# A nanobody against an EthD domain-containing protein

The target is an EthD domain-containing protein from the leotiomyceta group of fungi, and the sequence used here may be just one of its domains. The site spans a helical stretch, the loop that follows it and nearby strands.

Target sequence: MTATYTNLYPREAEFNGNYYVNTHMALAAELLGPSVLVSWELYRLPDDAPFSYEIAVTWASAEARQRALESDAGQTLARDVVNFSRMPPIVMLRRPLACGGP

Starting nanobody: QVQLVETGGGLVQTGGSLRLSCKASGRTGLIYAMGWFRQAPGKERDFVAKITWSDGSTTYADSVKGRFTISRDNASNMVYLLMNNLKPEDTAVYYCAAGLLPFSRLTSEKVYQYWGQGTQVTVSS

A model of the two together, with the target as the first chain:
């Protein structure tokens, strides 16, 4: 079962979206591969919101995420945070309840 | 980009107390959690306690619950480990660690990115 985590960066983090997209996530894809890191989506939030950016990251599973974060690749990616943020994000596992449309 | 320095170790008799300190410097705004680990001779490094930076929540290893207290000083980037009722089995090198990512398993040393050099605690009988 895939697992999607919402990552929210506070406005004070001064999140660097260009570095994140072009460098950090390219490195993540290289180090982890598509069997572990399935997809991600970056959103810019309104100027009056308490958070500036949201990233939805979909992993092959919560267990695959935990193993990745505990690996040498995870150490490299965690240390890279200094290059795009001043603060850690808030991270929440999504539990899907419903979807819909017309 | 985070440096950690432990102080406060030493020799103490069984039943005694020590307070360890850990000073964080550098890019300390990136810290999500701080932890204490210890390594006895010939053993693997074990989790002792952690404190989450944002909300102050704490977790302790079962072997130290009720005896040890982890705390932080908001103004000075200090983390403390108050160790009461020390036992010979508490003898170890104690390491301070900083983690940058919000994990649910902050008891694992593998999720911490920065480490101090350690301070020796020796509990004599």
């Amino acid at each position: 079962m895939t697992a999607t985590y919402t990552n929210l960066y506070p406005r004070e983090a001064e999140f660097n979206g260009n570095y994140y997209v072009n460098t950090h996530m390219a490195l993540a894809a290289e180090l982890l591969g598509p069997s572990v890191l399935v997809s991600w989506e970056l959103y810019r939030l309104p100027d009056d919101a308490p958070f500036s950016y949201e990233i939805a990251v979909t992993w092959a599973s919560a267990e695959a995420r935990q193993r990745a974060l505990e690996s040498d690749a995870g150490q490299t990616l965690a240390r890279d945070v200094v290059n795009f943020s001043r603060m850690p994000p808030i991270v929440m596992l999504r539990r899907p309840l419903a979807c819909g449309g017309p | 980009q985070v440096q950690l320095v432990e102080t406060g170790g030493g020799l103490v008799q069984t039943g005694g107390s020590l307070r360890l300190s850990c000073k964080a410097s550098g890019r300390t705004g990136l810290i999500y959690a701080m932890g204490w680990f210890r390594q006895a001779p010939g053993k693997e490094r074990d989790f002792v306690a952690k404190i989450t930076w944002s909300d102050g929540s704490t977790t302790y290893a079962d072997s130290v619950k009720g005896r040890f207290t982890i705390s932080r000083d908001n103004a000075s980037n200090m983390v403390y480990l108050l160790m009461n009722n020390l036992k010979p089995e508490d003898t170890a090198v104690y390491y301070c660690a900083a983690g940058l990512l919000p994990f649910s398993r902050l008891t694992s040393e593998k999720v911490y990115q920065y480490w101090g050099q350690g301070t020796q605690v020796t509990v004599s009988s």

Residues are numbered sequentially along each chain, not by an antibody scheme. All structures and binding changes here are computed, and none has been confirmed by measurement.

At the start, the binder's CDR1 lies against target residues V82 and R86 to P88, while CDR3 runs along the helices and reaches P89 and V91. Each round makes one substitution in the current lead, the best design so far.

## CDR3 along the helices

The opening round changes S to R at position 104, where the serine only grazes the target's Q66. With this substitution, binding is predicted to weaken. The arginine finds no lasting contact, so it probably adds bulk and charge for no return.

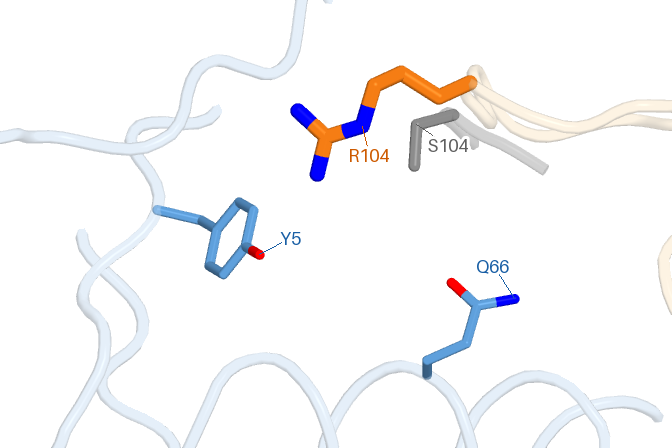
S to R at position 104 near target Y5 and Q66, with the old side chain gray, the new one orange and target residues blue. Each close-up shows one of several predicted models, with close polar atoms joined by dashes; the text follows the consensus of the predictions, so the two can differ.

Next comes Q to K at position 113. The glutamine rests against the target's A78 and R79, and its backbone hydrogen-bonds to R79. On this prediction, lysine would make binding much weaker. The variant cannot be placed on the target with confidence, so its contacts are unknown, but a positive charge beside R79 is a plausible problem.

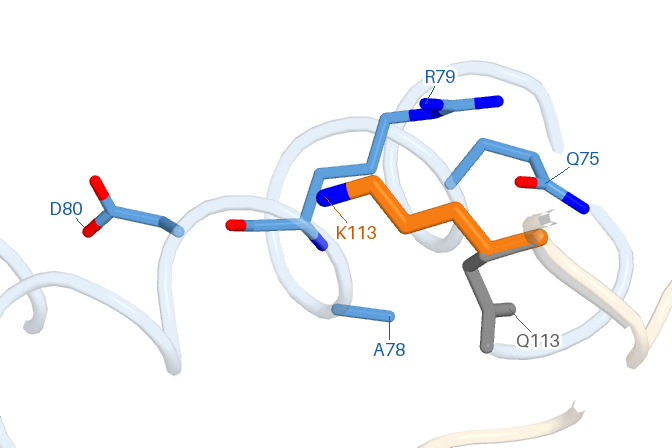
Q to K at position 113, laid onto the earlier design's pose, with target Q75, A78, R79 and D80.

The same glutamine is then changed from Q to N at position 113. In the computed comparison, this binder outperforms the current lead and takes its place. Asparagine keeps the backbone bond to R79 and adds a hydrogen bond to the target's Q75, suggesting that the shorter amide is better placed. The loop also shifts: binder L101 meets L69, the P102 backbone bonds to R65, and F103 moves from L69 to Y5.

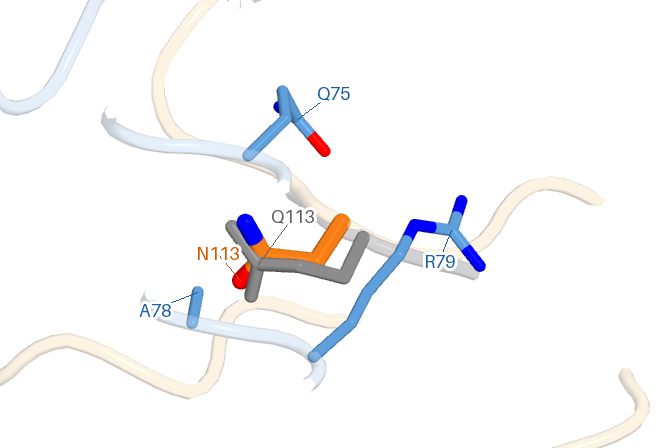
Q to N at position 113, with target Q75, A78 and R79.

With N113 carried forward, the next substitution is S to Q at position 108, where the serine hydrogen-bonds to the target's E70. Predicted binding weakens sharply. Glutamine only brushes Q66 and E70, and the new contacts of binder residues 101 to 103 disappear. The longer side chain may not fit where serine does.

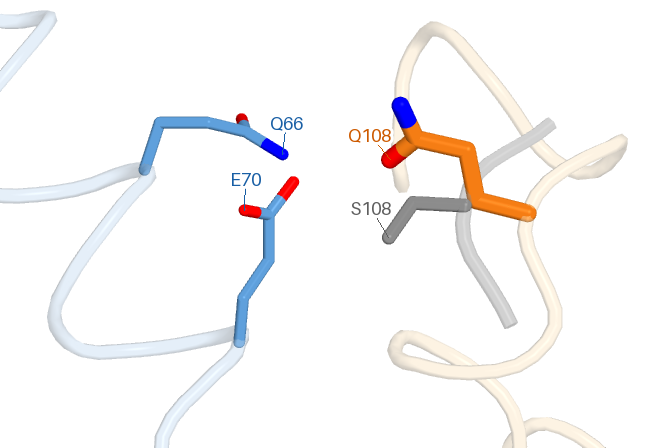
S to Q at position 108, with target Q66 and E70.

## Contacts in CDR1 and CDR3

In CDR1, the change of L to A at position 30 replaces a leucine nestled against the target's V82, R86 and M87. On this prediction, binding would be weaker. Alanine leaves only a hydrogen bond between its backbone and that of R86, which apparently does not make up for the lost nonpolar surface.

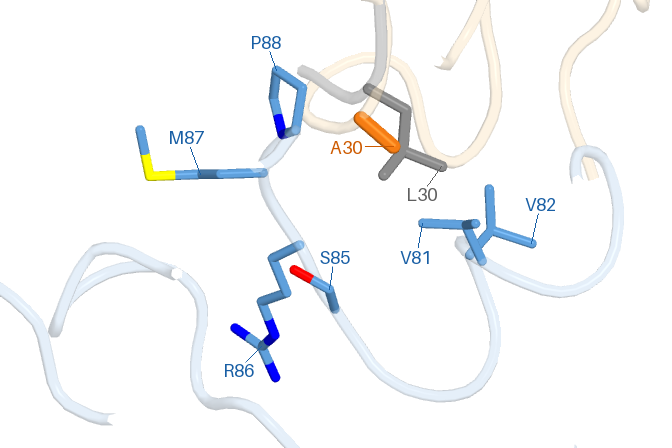
L to A at position 30, with target V81, V82 and S85 to P88.

Back in CDR3, S to L at position 108 again replaces the serine bonded to target E70. The modelled binder falls far short of the current lead. Leucine touches E70 but cannot hydrogen-bond through its side chain, and binder F103 and R105 lose their backbone bonds to R65 and Q66. A bulky, greasy group seems ill suited beside this glutamate.

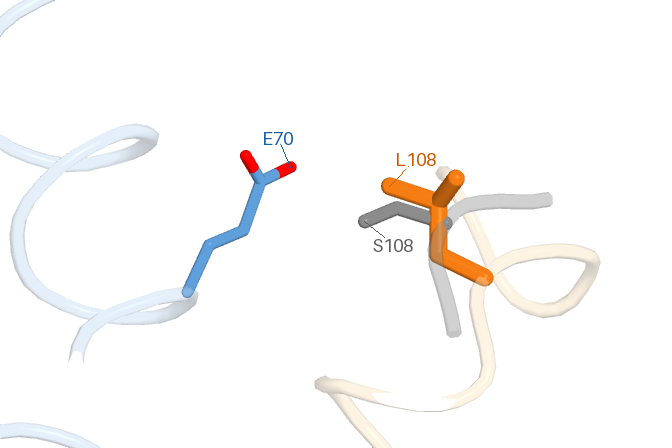
S to L at position 108, with target E70.

The following round changes N to D at position 113, whose asparagine bonds to the target's Q75 and, through its backbone, to R79. With aspartate, predicted binding drops steeply. No reliable pose emerges. Aspartate has nearly the same shape but is charged and lacks the amide's hydrogen-bond donor. Since lysine also fares badly, this position may need a neutral side chain.

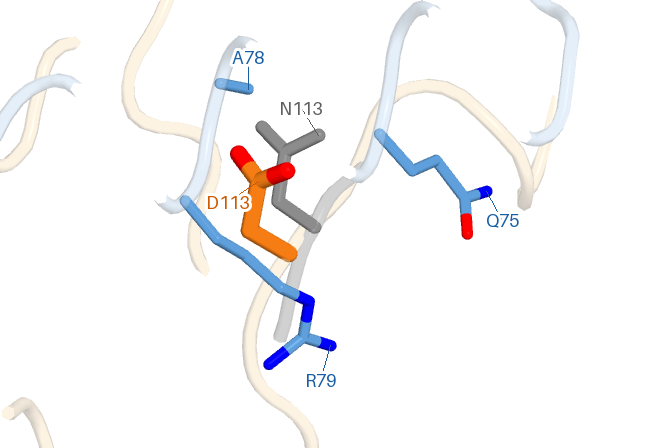
N to D at position 113, with target Q75, A78 and R79.

Now consider P to W at position 102. The proline sits against the target's P89 and V91, with a backbone bond to R65. On this prediction, tryptophan would make binding far weaker. It keeps the R65 and V91 contacts but loses P89. Despite its size, it likely matches this surface less well than proline's compact ring.

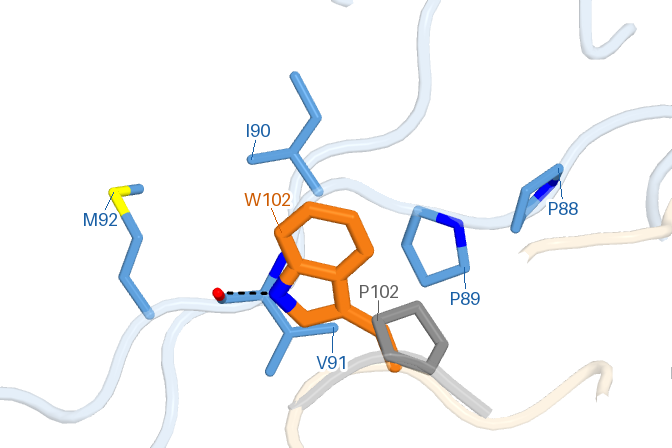
P to W at position 102, with target P88 to M92.

## CDR1 around V82 and R86

The substitution of R to M at position 27 replaces an arginine lying against the target's V82. In the calculation, this binder greatly underperforms the current lead. Methionine still touches V82, so the local contacts do not explain the result. Farther away, CDR3 loses its backbone bonds to R65 and its contact between L101 and target L69.

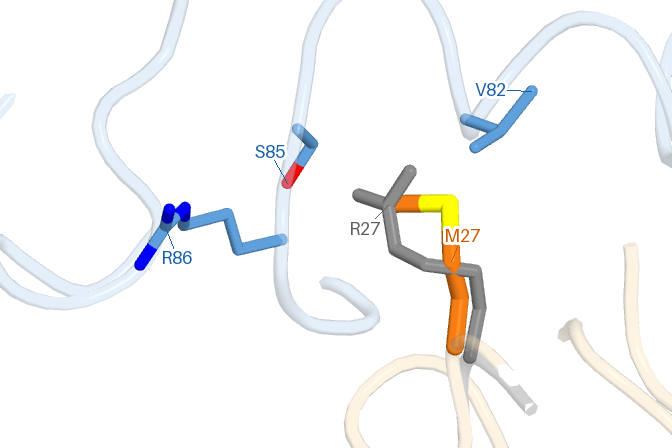
R to M at position 27, with target V82, S85 and R86.

Close by is G to E at position 29, where the glycine lightly skims the target's R86, M87 and P88. With glutamate, binding is expected to weaken greatly. It leans on R86 without forming a salt bridge, and CDR3 loses contacts with R65, Y5 and L93. Glycine may permit a close approach or a backbone shape that a side chain disrupts.

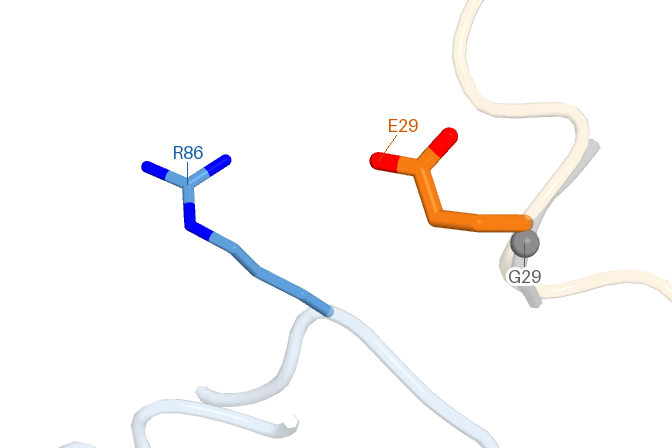
G to E at position 29, with target R86.

Next, L to T at position 30 revisits the leucine that touches target V82, R86 and M87. On this prediction, threonine would make binding much weaker. It reaches V82 and R86 but not M87. Alanine also misses M87, which suggests that leucine's nonpolar reach matters, although the contacts do not explain why threonine costs more.

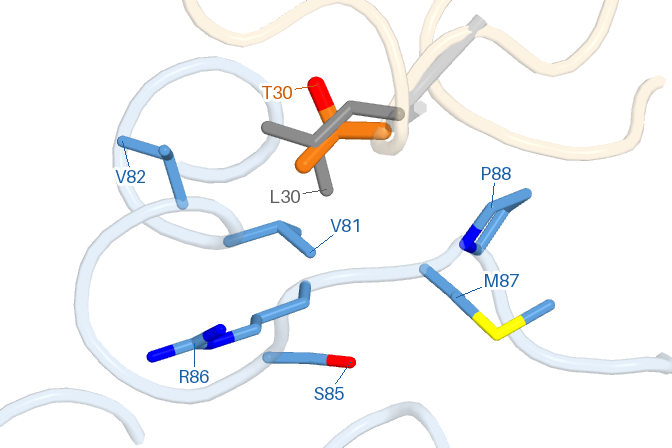
L to T at position 30, with target V81, V82 and S85 to P88.

## CDR3 from R79 to the strands

At the end of CDR3, Y to V at position 114 replaces a tyrosine resting on the target's R79. The resulting binder is predicted to trail the current lead by a wide margin. Valine holds no stable contact, and binder L101 and F103 lose contacts too. An aromatic ring can lie along an arginine, whereas valine is probably too short.

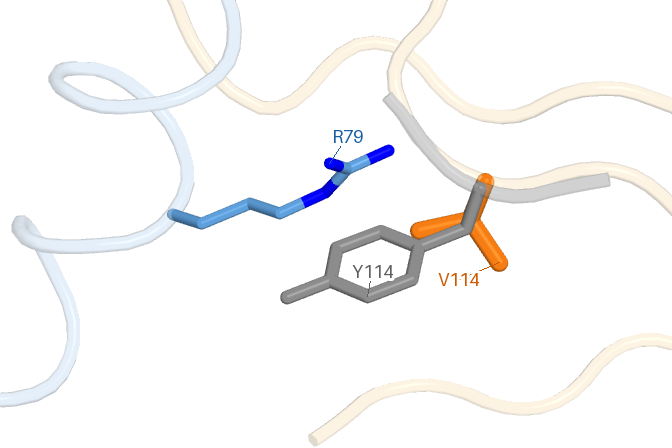
Y to V at position 114, with target R79.

The next round changes S to D at position 104, where the serine now makes glancing contact with target Q66 and L69. With aspartate, modelled binding weakens markedly. The new residue only grazes Y5, and neighboring binder F103 loses Y5 and its bond to R65. Both charges have now done worse here, pointing toward a small, neutral residue.

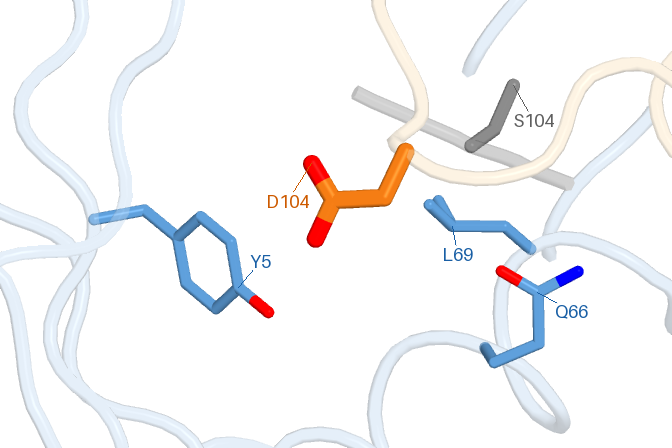
S to D at position 104, with target Y5, Q66 and L69.

Then comes S to V at position 108, again replacing the serine that bonds to target E70. On this prediction, binding would be far weaker. Valine touches E70 without bonding to it, while binder R105 loses its bond to Q66 and V111 leaves L69. All three replacements are larger than serine and lose its hydrogen bond, so size and polarity may both count.

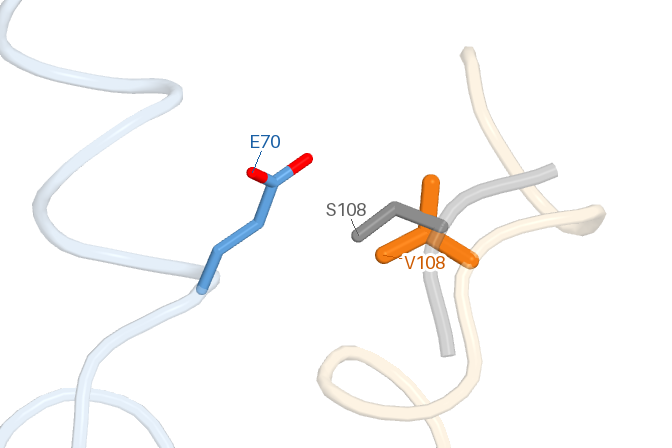
S to V at position 108, with target E70.

The change of P to S at position 102 replaces the proline that meets target P89, V91 and R65. Assessed computationally, the binder underperforms the current lead. Like tryptophan, serine retains V91 and the backbone bond to R65 but loses P89, though at a smaller cost. Proline probably supplies both a close fit and a stiffer loop.

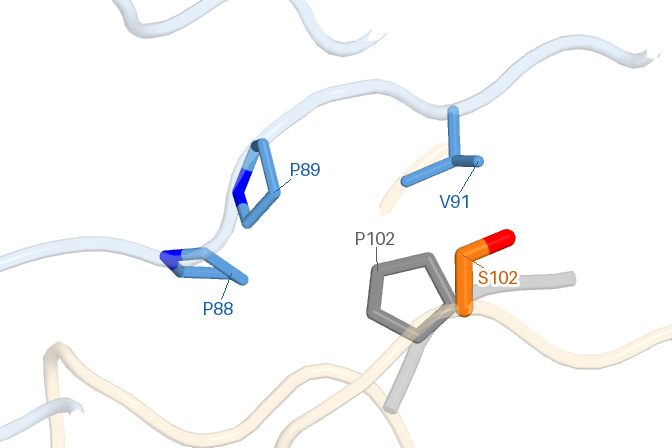
P to S at position 102, with target P88, P89 and V91.

Another round changes N to L at position 113, replacing the asparagine bonded to target Q75 and R79. With leucine, predicted binding falls sharply. It lies against Q75, A78 and R79, but the hydrogen bonds are gone, as is the one from binder Y112 to Q75. Neutrality alone seems insufficient, since the amides do best here.

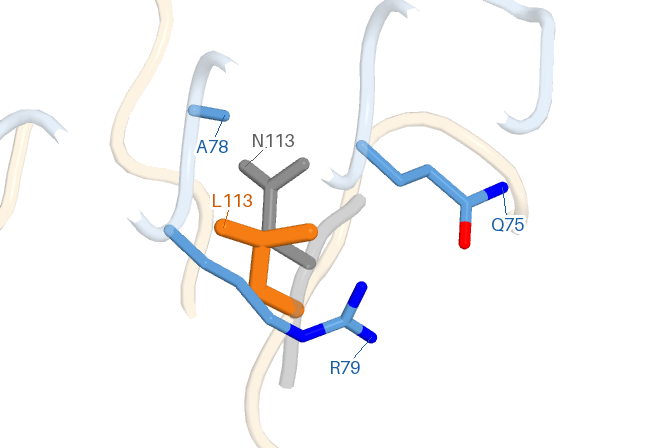
N to L at position 113, with target Q75, A78 and R79.

Next door is Y to A at position 112, where the tyrosine bonds to the target's Q75 through its backbone. On this prediction, alanine would make binding much weaker. The variant's placement is too uncertain to read contacts from. Alanine could in principle make the same backbone bond, so the ring may instead support the shape of CDR3.

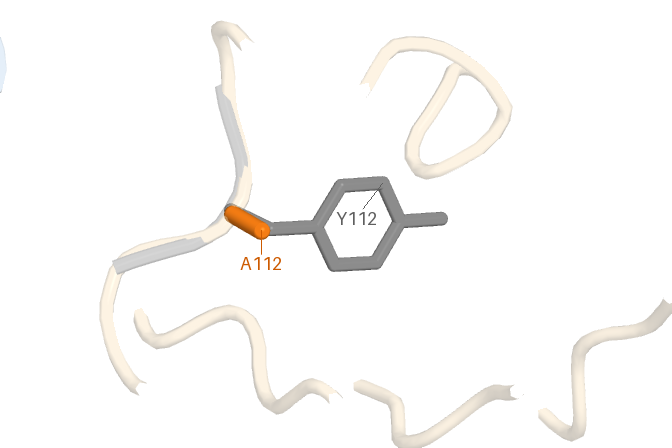
Y to A at position 112, with no target residue close enough to be drawn.

The substitution of F to V at position 103 replaces a ring that touches the target's Y5, V91, M92 and L93, in a residue whose backbone bonds to R65. The modelled binder outperforms the current lead and replaces it. Valine gives up those contacts and settles against L69. The binder's S104 backbone gains a bond to Q66 and N113 reaches A78, while S108 loses its E70 bond and V111 leaves L69. The smaller side chain may let the loop sit better along the helices, and the S108 bond appears dispensable in this arrangement.

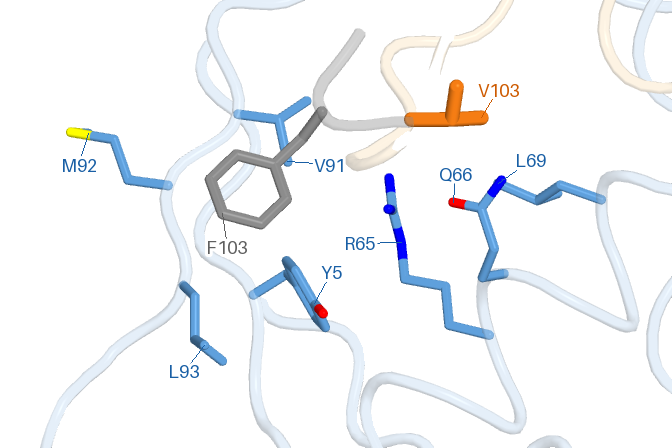
F to V at position 103, with target Y5, R65, Q66, L69 and V91 to L93.

With V103 and N113 in place, Y to F at position 114 removes the hydroxyl from the ring lying on target R79. Predicted binding holds about steady, and the current lead is retained. Phenylalanine keeps the contact, and binder Q1 also reaches R79. Together with the valine result, this suggests that the ring matters more than its hydroxyl.

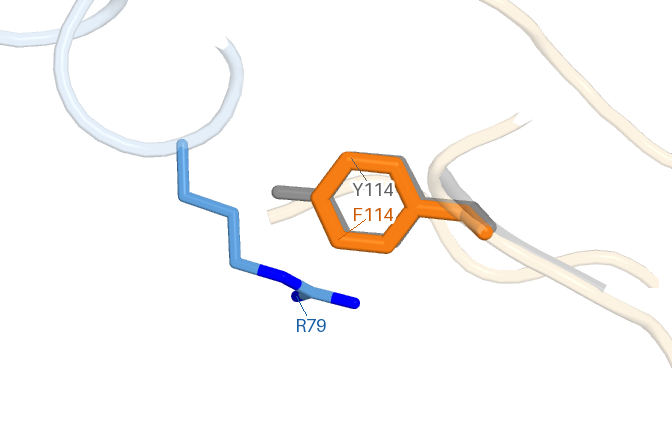
Y to F at position 114, with target R79.

## The assembled interface

The best design carries Q to N at position 113 and F to V at position 103. It is predicted to bind far better than the starting nanobody, and its interface is modelled with confidence.

Final nanobody: QVQLVETGGGLVQTGGSLRLSCKASGRTGLIYAMGWFRQAPGKERDFVAKITWSDGSTTYADSVKGRFTISRDNASNMVYLLMNNLKPEDTAVYYCAAGLLPVSRLTSEKVYNYWGQGTQVTVSS

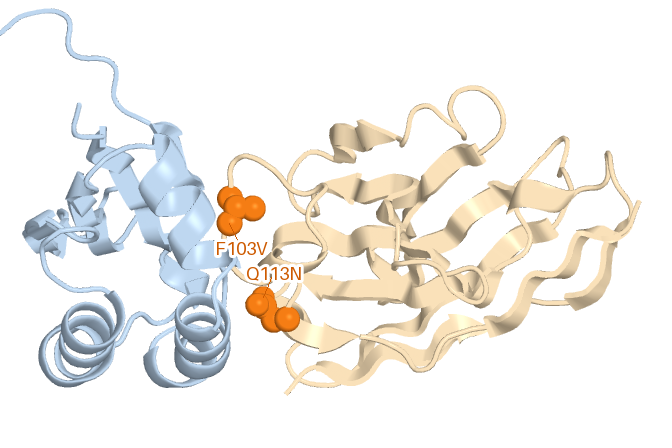
The whole final complex, with the target pale blue, the binder pale orange and the side chains that differ from the start as orange spheres.

## What this target wants

Along the target's helices, the predictions favor a closely fitted CDR3. Binder position 113 prefers a short, neutral amide that bonds to Q75, position 114 an aromatic ring against R79, and position 103 a compact nonpolar side chain against L69. Position 102 favors proline beside P89 and V91, positions 104 and 108 favor serine, and position 112 favors tyrosine over alanine. Binder R105 forms a salt bridge with E63, and L101, K110 and V111 also touch the helices, though none of these is tested by substitution.

In CDR1, the predictions favor leucine at position 30 against the target's V82, R86 and M87, with glycine kept at 29 and arginine at 27. They argue against charge at 104 or 113, leucine at 113, larger residues at 108, and smaller ones at 30, 112 or 114 that give up the leucine's reach or the aromatic ring. As position 103 shows, a side chain that touches more of this target is not necessarily the one predicted to bind best.